# A nanobody against a Yersinia DUF1327 protein

The surface this nanobody (VHH) covers combines an exposed strand with one face of a helix on its target, a DUF1327 domain-containing protein from Yersinia. All structures and outcomes here are computed predictions, untested by experiment.

Target sequence: MTKQYELSVKYITSKENSVDVTVALSYSQILFGEILSINCRVDKIDGESLEYYESTAINKVVALISDIANDLKEAAISQAAIDSNVLAIIENAEANDRLCQKVS

Starting nanobody: QVQLVESGGGSVQAGGSLRLSCAASGRTSSLINMAWFRQAPGKERENVAVIYWATGNTYYAESVKGRFTISRDNAKNTVYLQMNSLKPEDTAVYYCAAQLIRGGKYIFSDDYYYWGQGTQVTVSS

Computed backbone of the complex, before any changes:
């Protein structure tokens, strides 16, 4: 079976001026398949729904993964290696810094 | 749920141009990407172009690179496919499709579950 990846909202935490959304990247349909999580800070907008914050955060993570994968692919890294190496790089960066906080 | 409606199909001579439109309505805040597919008689449906909603990043099938351009108008929730230098082998039914975030989740997949009705493009030699 071919491995599948998924993004899912793990936690949502309301702060004074932001909503922090933790997005997990996982192997789909695998027990304990979580690979990493990314904390996204989304500006608080009065009247917006829970779905808005979830969608905004997931879209930010999709964009980030796509940009990093593109950069690595242009550096002549194979597509399979990009998938594996990009995920490892994101996991290490999260341990020291929040990638979505820099984008938001 | 999202509803997708294509328009702009028709007949054109080889070397000509057409512009397809796909309007999305419903849960459009959950869009991840929109795509164009096509299916010629007796052939499998194939992905032609994709546009990611948040970034505007695009991807094209090799057979259409340099001739087709996918674009979007976020205010209208509409995607366009500008088809230039058309060839008889571009003759197909063209479908709009979308991937959405559902229940706080998005699965990376080549599968699409939201489809328009299709619009016929015919390119005569």
């Amino acid at each position: 079976m071919t491995k599948q990846y998924e993004l899912s909202v793990k936690y949502i935490t309301s702060k004074e001026n932001s909503v922090d959304v933790t997005v997990a990247l996982s192997y789909s349909q695998i027990l304990f398949g979580e690979i990493l999580s990314i904390n996204c800070r989304v500006d608080k907008i009065d009247g917006e729904s829970l779905e808005y914050y979830e969608s905004t955060a997931i879209n930010k993570v999709v964009a980030l993964i796509s940009d990093i994968a593109n950069d690595l692919k242009e550096a002549a890294i194979s597509q399979a290696a990009i998938d594996s190496n990009v995920l490892a790089i994101i996991e290490n960066a999260e341990a020291n810094d929040r990638l979505c906080q820099k984008v938001s | 749920q999202v509803q997708l409606v294509e328009s702009g199909g028709g007949s054109v001579q080889a070397g000509g141009s057409l512009r397809l439109s796909c309007a999305a309505s419903g849960r459009t805040s959950s869009l991840i990407n929109m795509a164009w597919f096509r299916q010629a008689p007796g052939k499998e449906r194939e992905n032609v172009a994709v546009i990611y909603w948040a970034t505007g990043n695009t991807y094209y099938a090799e057979s259409v690179k340099g001739r087709f351009t996918i674009s979007r108008d976020n205010a209208k929730n509409t995607v366009y496919l500008q088809m230039n230098s058309l060839k008889p082998e571009d003759t197909a039914v063209y479908y709009c499709a979308a991937q959405l975030i559902r229940g706080g989740k998005y699965i990376f997949s080549d599968d699409y579950y939201y489809w328009g009705q299709g619009t016929q493009v015919t390119v005569s030699s």

Numbering runs sequentially along each chain, without an antibody scheme. Swaps are always in the binder, and target residues are labelled as such. The starting design, the first lead, pairs its CDR3 backbone with target Tyr5, Leu7 and Val9, while all three CDRs meet the helix between target Ser55 and Ala63.

## Mutant 1

Together, p.Lys105Ser and p.Ile107Asn are predicted to destabilize the complex greatly. In CDR3 of the current lead, Lys105 forms a salt bridge with target Glu6 and rests against target Ser8, while Ile107 contacts target Gln4. The mutant has no reliable pose. Losing either the charge or the nonpolar packing could be responsible.

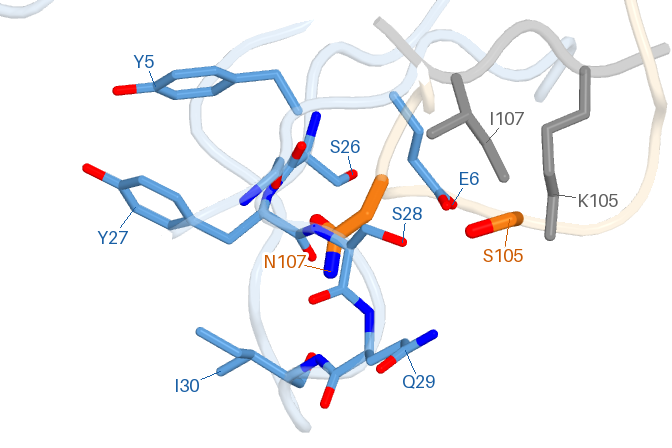
Overlay of p.Lys105Ser and p.Ile107Asn on the lead's pose near target Gln4, Glu6 and Ser28, with old side chains gray, new ones orange and target residues blue. Here and below, any dashes link polar atoms that lie close in one sampled model; the description keeps to bonds found in a majority of the models.

## Mutant 2

Severe destabilization is predicted for p.Tyr59Phe with p.Lys105Arg. Tyr59 in CDR2 only grazes target Ser66, and phenylalanine removes its hydroxyl. Arginine keeps the charge that suits target Glu6 but has a broader tip. No dependable placement emerges, so neither swap can be singled out.

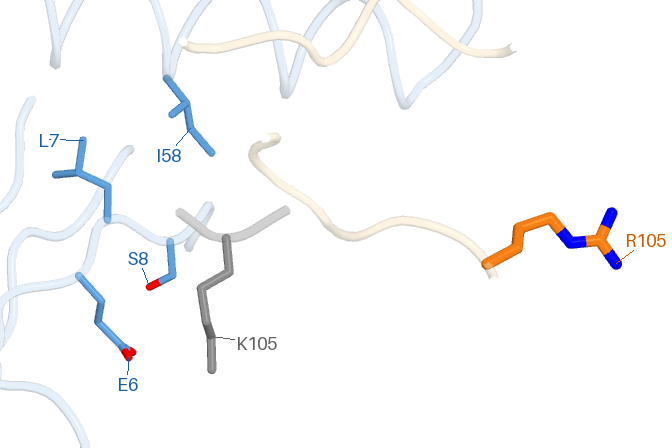
Overlay of p.Lys105Arg on the lead's pose beside target Glu6 and Ser8.

## Mutant 3

Combining p.Ser29Phe with p.Lys105Arg is predicted to destabilize the complex sharply. Ser29 in CDR1 brushes target Ser55, a polar spot that may not accommodate a large ring. The arginine could also contribute, but the pose is too uncertain to tell.

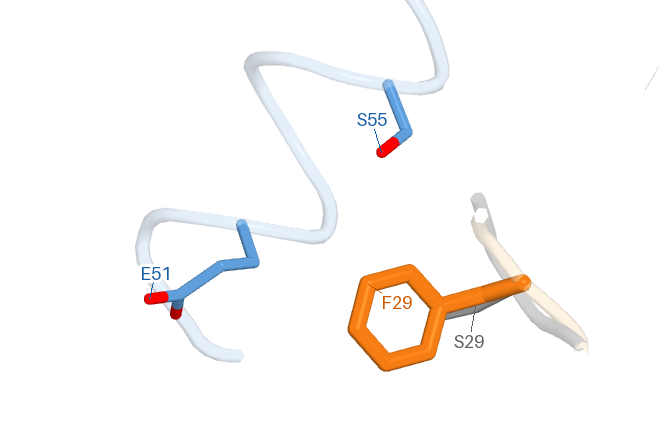
Overlay of p.Ser29Phe on the lead's pose near target Glu51 and Ser55.

## Mutant 4

With p.Ile101Val and p.Lys105Arg, the complex is predicted to be far less stable. Ile101 in CDR3 lies against target Ser55 and Ile58, and valine is just one carbon smaller. No trustworthy pose explains why such conservative swaps cost so much. The recurring arginine is suspect, though never tested alone.

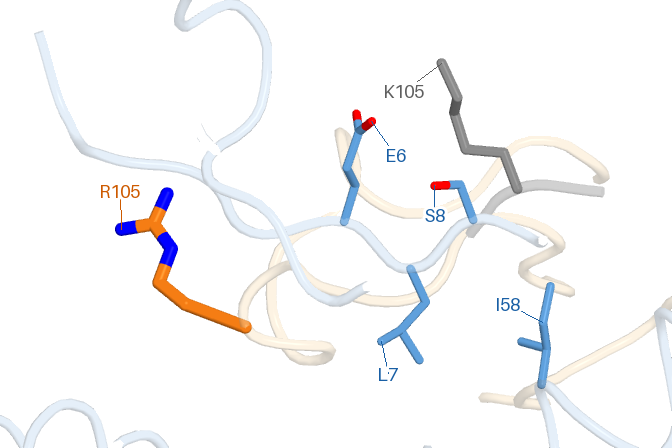
Overlay of p.Lys105Arg on the lead's pose among target Glu6, Leu7, Ser8 and Ile58.

## Mutant 5

The pair p.Lys105Arg and p.Tyr106Ile is predicted to destabilize the complex heavily. Tyr106 makes a backbone hydrogen bond with target Leu7 and leans on target Val62, linking strand and helix. Isoleucine could keep the backbone bond but may lack the ring's reach. The mutant's own contacts are unresolved.

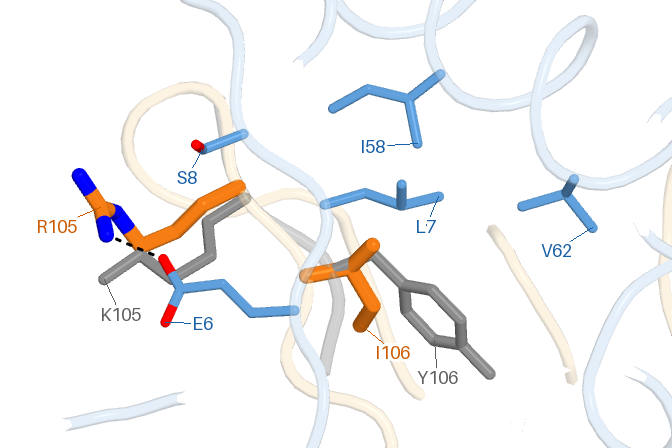
The p.Lys105Arg and p.Tyr106Ile swaps with target Glu6, Leu7, Ser8, Ile58 and Val62.

## Mutant 6

A large loss of stability is predicted from p.Asn57Phe with p.Tyr106Asn. Asn57 in CDR2 skims target Ser66 and Asp67, polar neighbours that offer phenylalanine little. At 106, a small amide seems a poor cover for target Val62. Both explanations are tentative without a credible pose.

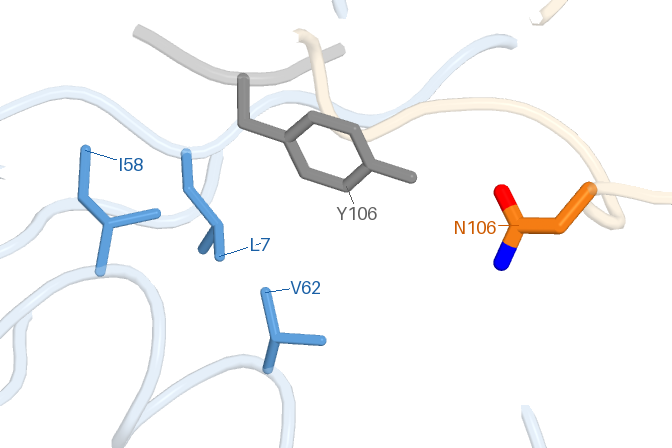
Overlay of p.Tyr106Asn on the lead's pose near target Leu7, Ile58 and Val62.

## Mutant 7

Here p.Leu31Gly and p.Tyr106His are predicted to destabilize the complex strongly. Leu31 hydrogen-bonds to target Asn59 through its backbone, which glycine may loosen. Histidine keeps a ring at 106, but a smaller, more polar one. The mutant cannot be placed reliably, and the starting design remains the current lead.

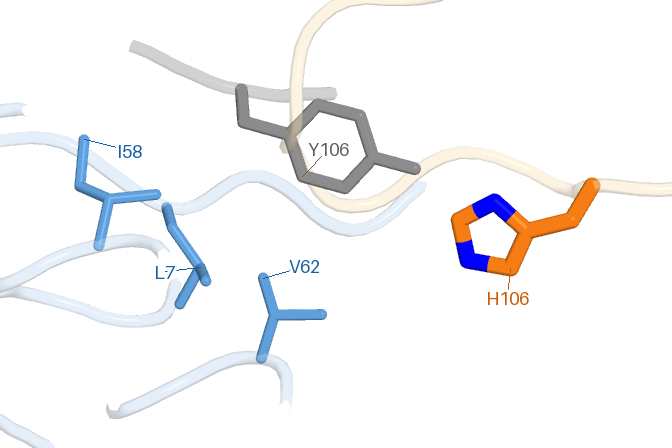
Overlay of p.Tyr106His on the lead's pose beside target Leu7, Ile58 and Val62.

## Mutant 8

Predicted stability is essentially unchanged by p.Arg27Ala with p.Ile101Trp. Alanine gives up Arg27's faint contact with target Glu51. Trp101 retains target Ser55 and Ile58, reaches target Val9 and Glu54, and hydrogen-bonds to the latter. Ile32 and Tyr52 also gain helix contacts, but Gly104 loses its backbone bond to target Val9. These changes may cancel, and neither swap is kept.

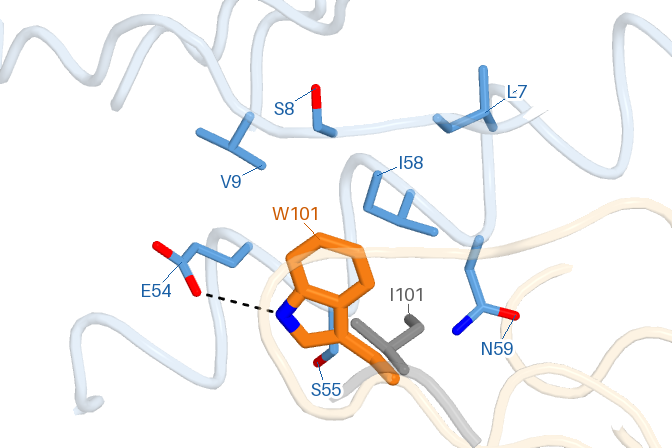
The p.Ile101Trp swap among target Val9, Glu54, Ser55 and Ile58.

## Mutant 9

The swaps p.Ile32Val and p.Ile107Val are predicted to stabilize the complex. Val32 in CDR1 loses isoleucine's contact with target Val62 and only brushes target Asn59. Val107 keeps target Gln4 and adds target Glu6. Valine's compact, branched shape suits a strand and may fit better here, although the swaps share the credit. This mutant becomes the current lead.

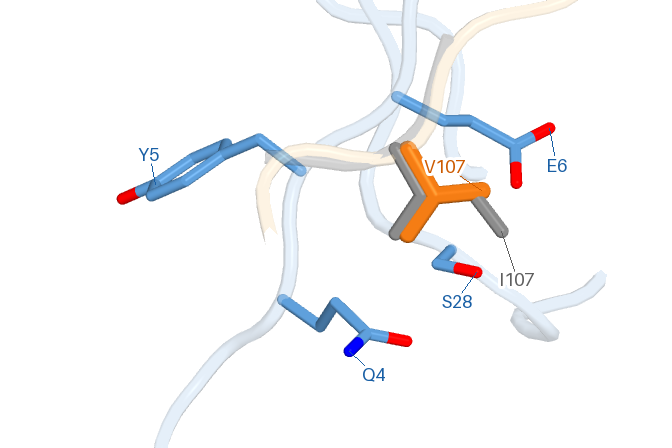
The p.Ile107Val swap beside target Gln4, Tyr5, Glu6 and Ser28.

## Mutant 10

Introducing p.Ser30Ala and p.Phe108Asp is predicted to destabilize the complex severely. Alanine cannot make Ser30's hydrogen bond to target Ser55. Phe108 pairs with the backbone of target Tyr5 and nestles against target Tyr5, Leu7 and Val62. Burying a carboxylate in that hydrophobic patch is probably costly, though no firm pose confirms it.

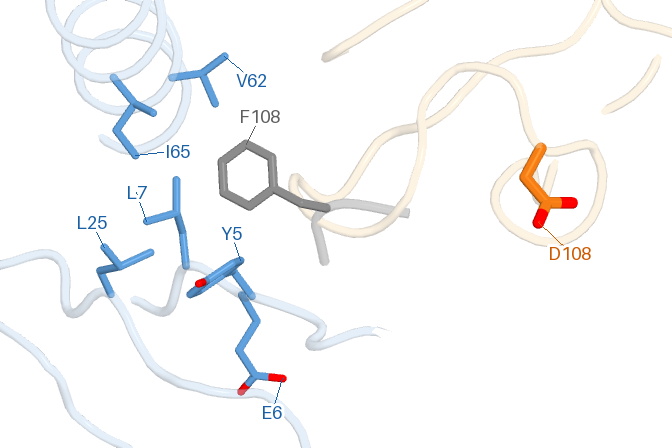
Overlay of p.Phe108Asp on the lead's pose among target Tyr5, Leu7, Leu25, Val62 and Ile65.

## Mutant 11

The complex is predicted to be much less stable with p.Arg27Lys and p.Val32His. In the current lead, Arg27 and Val32 make only glancing contact with target Glu51 and Asn59, respectively. Lysine preserves the charge, whereas histidine may be too bulky or polar near target Val62. The mutant's placement is too uncertain to settle this.

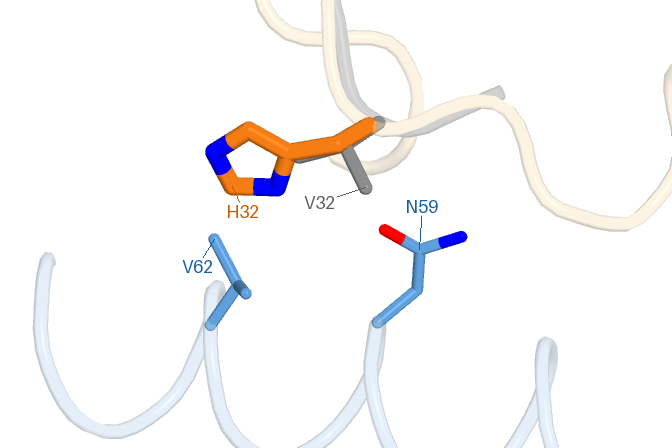
Overlay of p.Val32His on the lead's pose near target Asn59 and Val62.

## Mutant 12

For p.Ser30Arg with p.Ile101Leu, the prediction is a large destabilization. Arg30 trades serine's hydrogen bond to target Ser55 for a salt bridge with target Glu51, and Leu101 adds target Glu54 to its packing. Ser29, Ala54 and Thr55 gain helix contacts too. However, Leu31 loses its bond to target Asn59, and Asn57 its bond to target Ser66. The loops may sit less well, but the contacts do not explain the size of the loss.

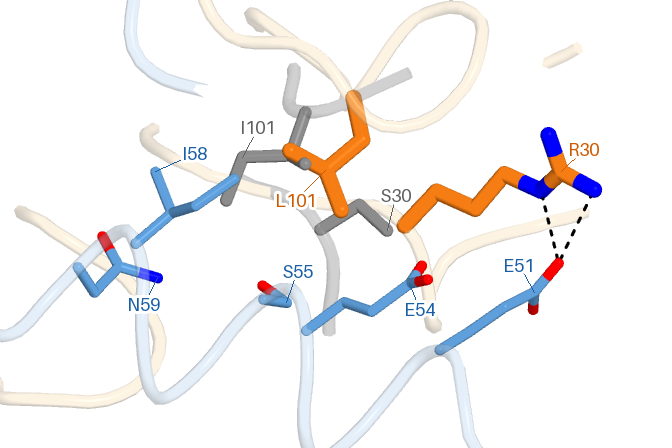
The p.Ile101Leu and p.Ser30Arg swaps along target Glu51, Glu54, Ser55, Ile58 and Asn59.

## Mutant 13

Pairing p.Gly104Asn with p.Val107Tyr is predicted to destabilize the complex greatly. Gly104 bonds to the backbone of target Val9, perhaps using a conformation that a side chain would strain. Tyrosine may crowd the space Val107 fills beside target Gln4 and Glu6. No convincing pose distinguishes these possibilities.

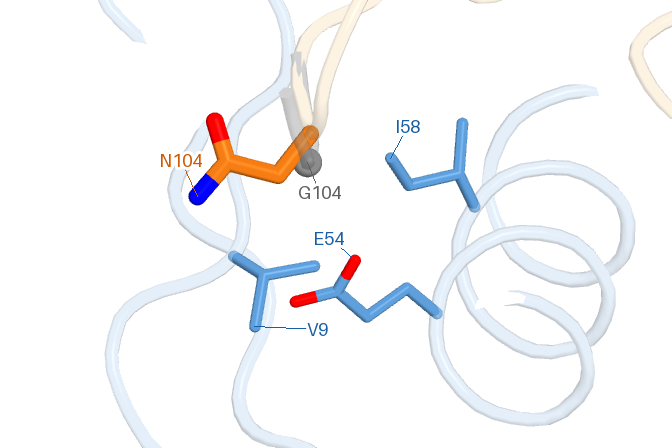
The p.Gly104Asn swap near target Val9, Glu54 and Ile58.

## Mutant 14

Stabilization is predicted for p.Ala54Met with p.Ile101Val. In CDR2, Ala54 touches only target Asn59, whereas the long, flexible methionine also covers target Lys60 and Ala63. Val101 preserves contact with target Ser55 and Ile58, and Val32 now meets target Val62. Broader helix coverage plausibly helps, and valine at 101, also present in mutant 4, is evidently tolerated in this setting. Both swaps join the current lead.

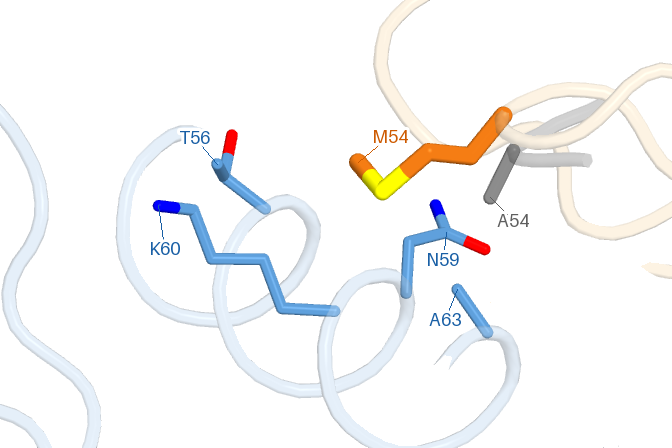
The p.Ala54Met swap against target Thr56, Asn59, Lys60 and Ala63.

## Mutant 15

Together, p.Arg102Ile and p.Lys105Arg are predicted to leave stability about the same. Position 102 has no persistent target contact either way. Arg105 keeps the salt bridge to target Glu6 and shifts its packing to target Ser8. Tyr106 gains target Ile58, while Asn57 loses its hydrogen bond to target Ser66. Arginine can therefore fit at 105, so its effect in mutants 2 to 5 may depend on the surrounding sequence. The current lead stands.

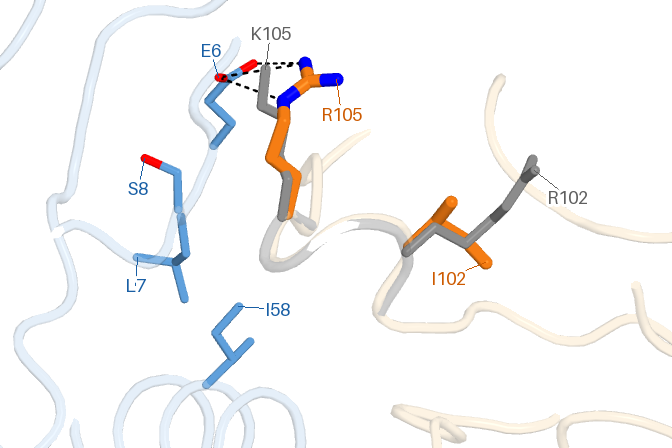
The p.Lys105Arg and p.Arg102Ile swaps with target Glu6, Leu7, Ser8 and Ile58.

## Mutant 16

The combination of p.Leu31Ile and p.Thr55Gly is predicted to stabilize the complex. Ile31 retains the backbone bond to target Asn59. Gly55 gives up threonine's contact with target Ala63, and Asn57 loses its bond to target Ser66. The contacts do not account for the gain, though glycine might ease the CDR2 turn. Both swaps are carried forward.

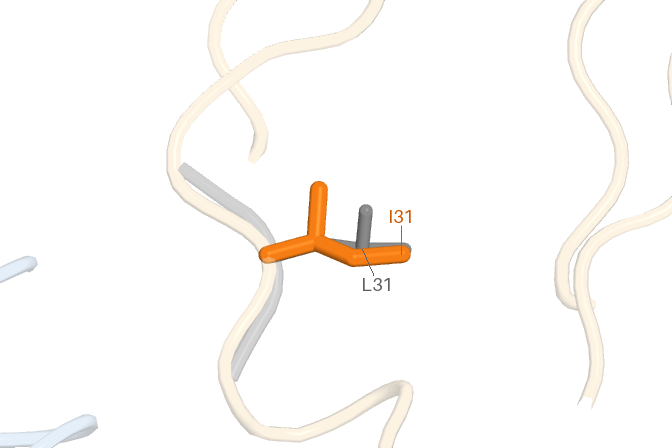
The p.Leu31Ile swap, with no target residue close enough to draw.

## What this target wants

Mutant 16 is the best design overall, with a confidently modelled interface and far greater predicted stability than the start. It carries p.Leu31Ile, p.Ile32Val, p.Ala54Met, p.Thr55Gly, p.Ile101Val and p.Ile107Val.

Final nanobody: QVQLVESGGGSVQAGGSLRLSCAASGRTSSIVNMAWFRQAPGKERENVAVIYWMGGNTYYAESVKGRFTISRDNAKNTVYLQMNSLKPEDTAVYYCAAQLVRGGKYVFSDDYYYWGQGTQVTVSS

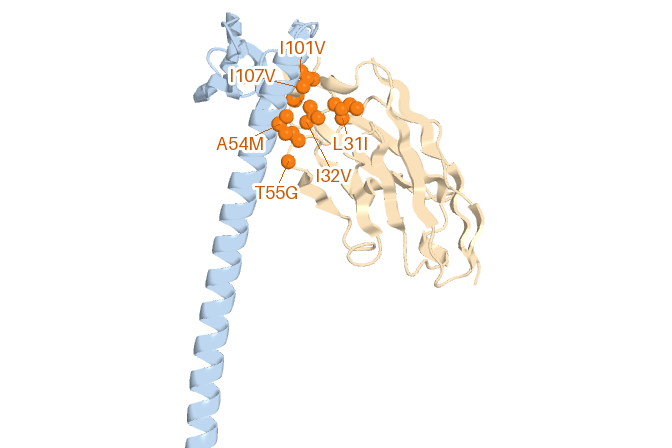
The whole final complex, with the target pale blue, the binder pale orange and side chains that differ from the start as orange spheres.

Along the strand, the predictions favor backbone pairing from binder Gly104, Tyr106 and Phe108 to target Val9, Leu7 and Tyr5. They favor a positive charge at 105 facing target Glu6, a compact valine at 107, and large aromatic rings at 106 and 108 against the hydrophobic surface around target Leu7 and Val62.

Along the helix, they favor small nonpolar side chains at 32 and 101 for target Val62 and Ile58, supported by Tyr52, and a longer one at 54 spanning target Asn59, Lys60 and Ala63. Polar contacts complete the interface: Arg27 with target Glu51, Ser30 with target Glu51 and Ser55, the Ile31 backbone with target Asn59, and Asn57 with target Asn70.

Since every swap comes paired, the warnings are provisional. The predictions disfavor replacing the rings at 106 and 108 with smaller or more polar groups, removing the charge at 105, and adding bulk at 32, 104 or 107. Extra contacts alone do not ensure a better predicted complex.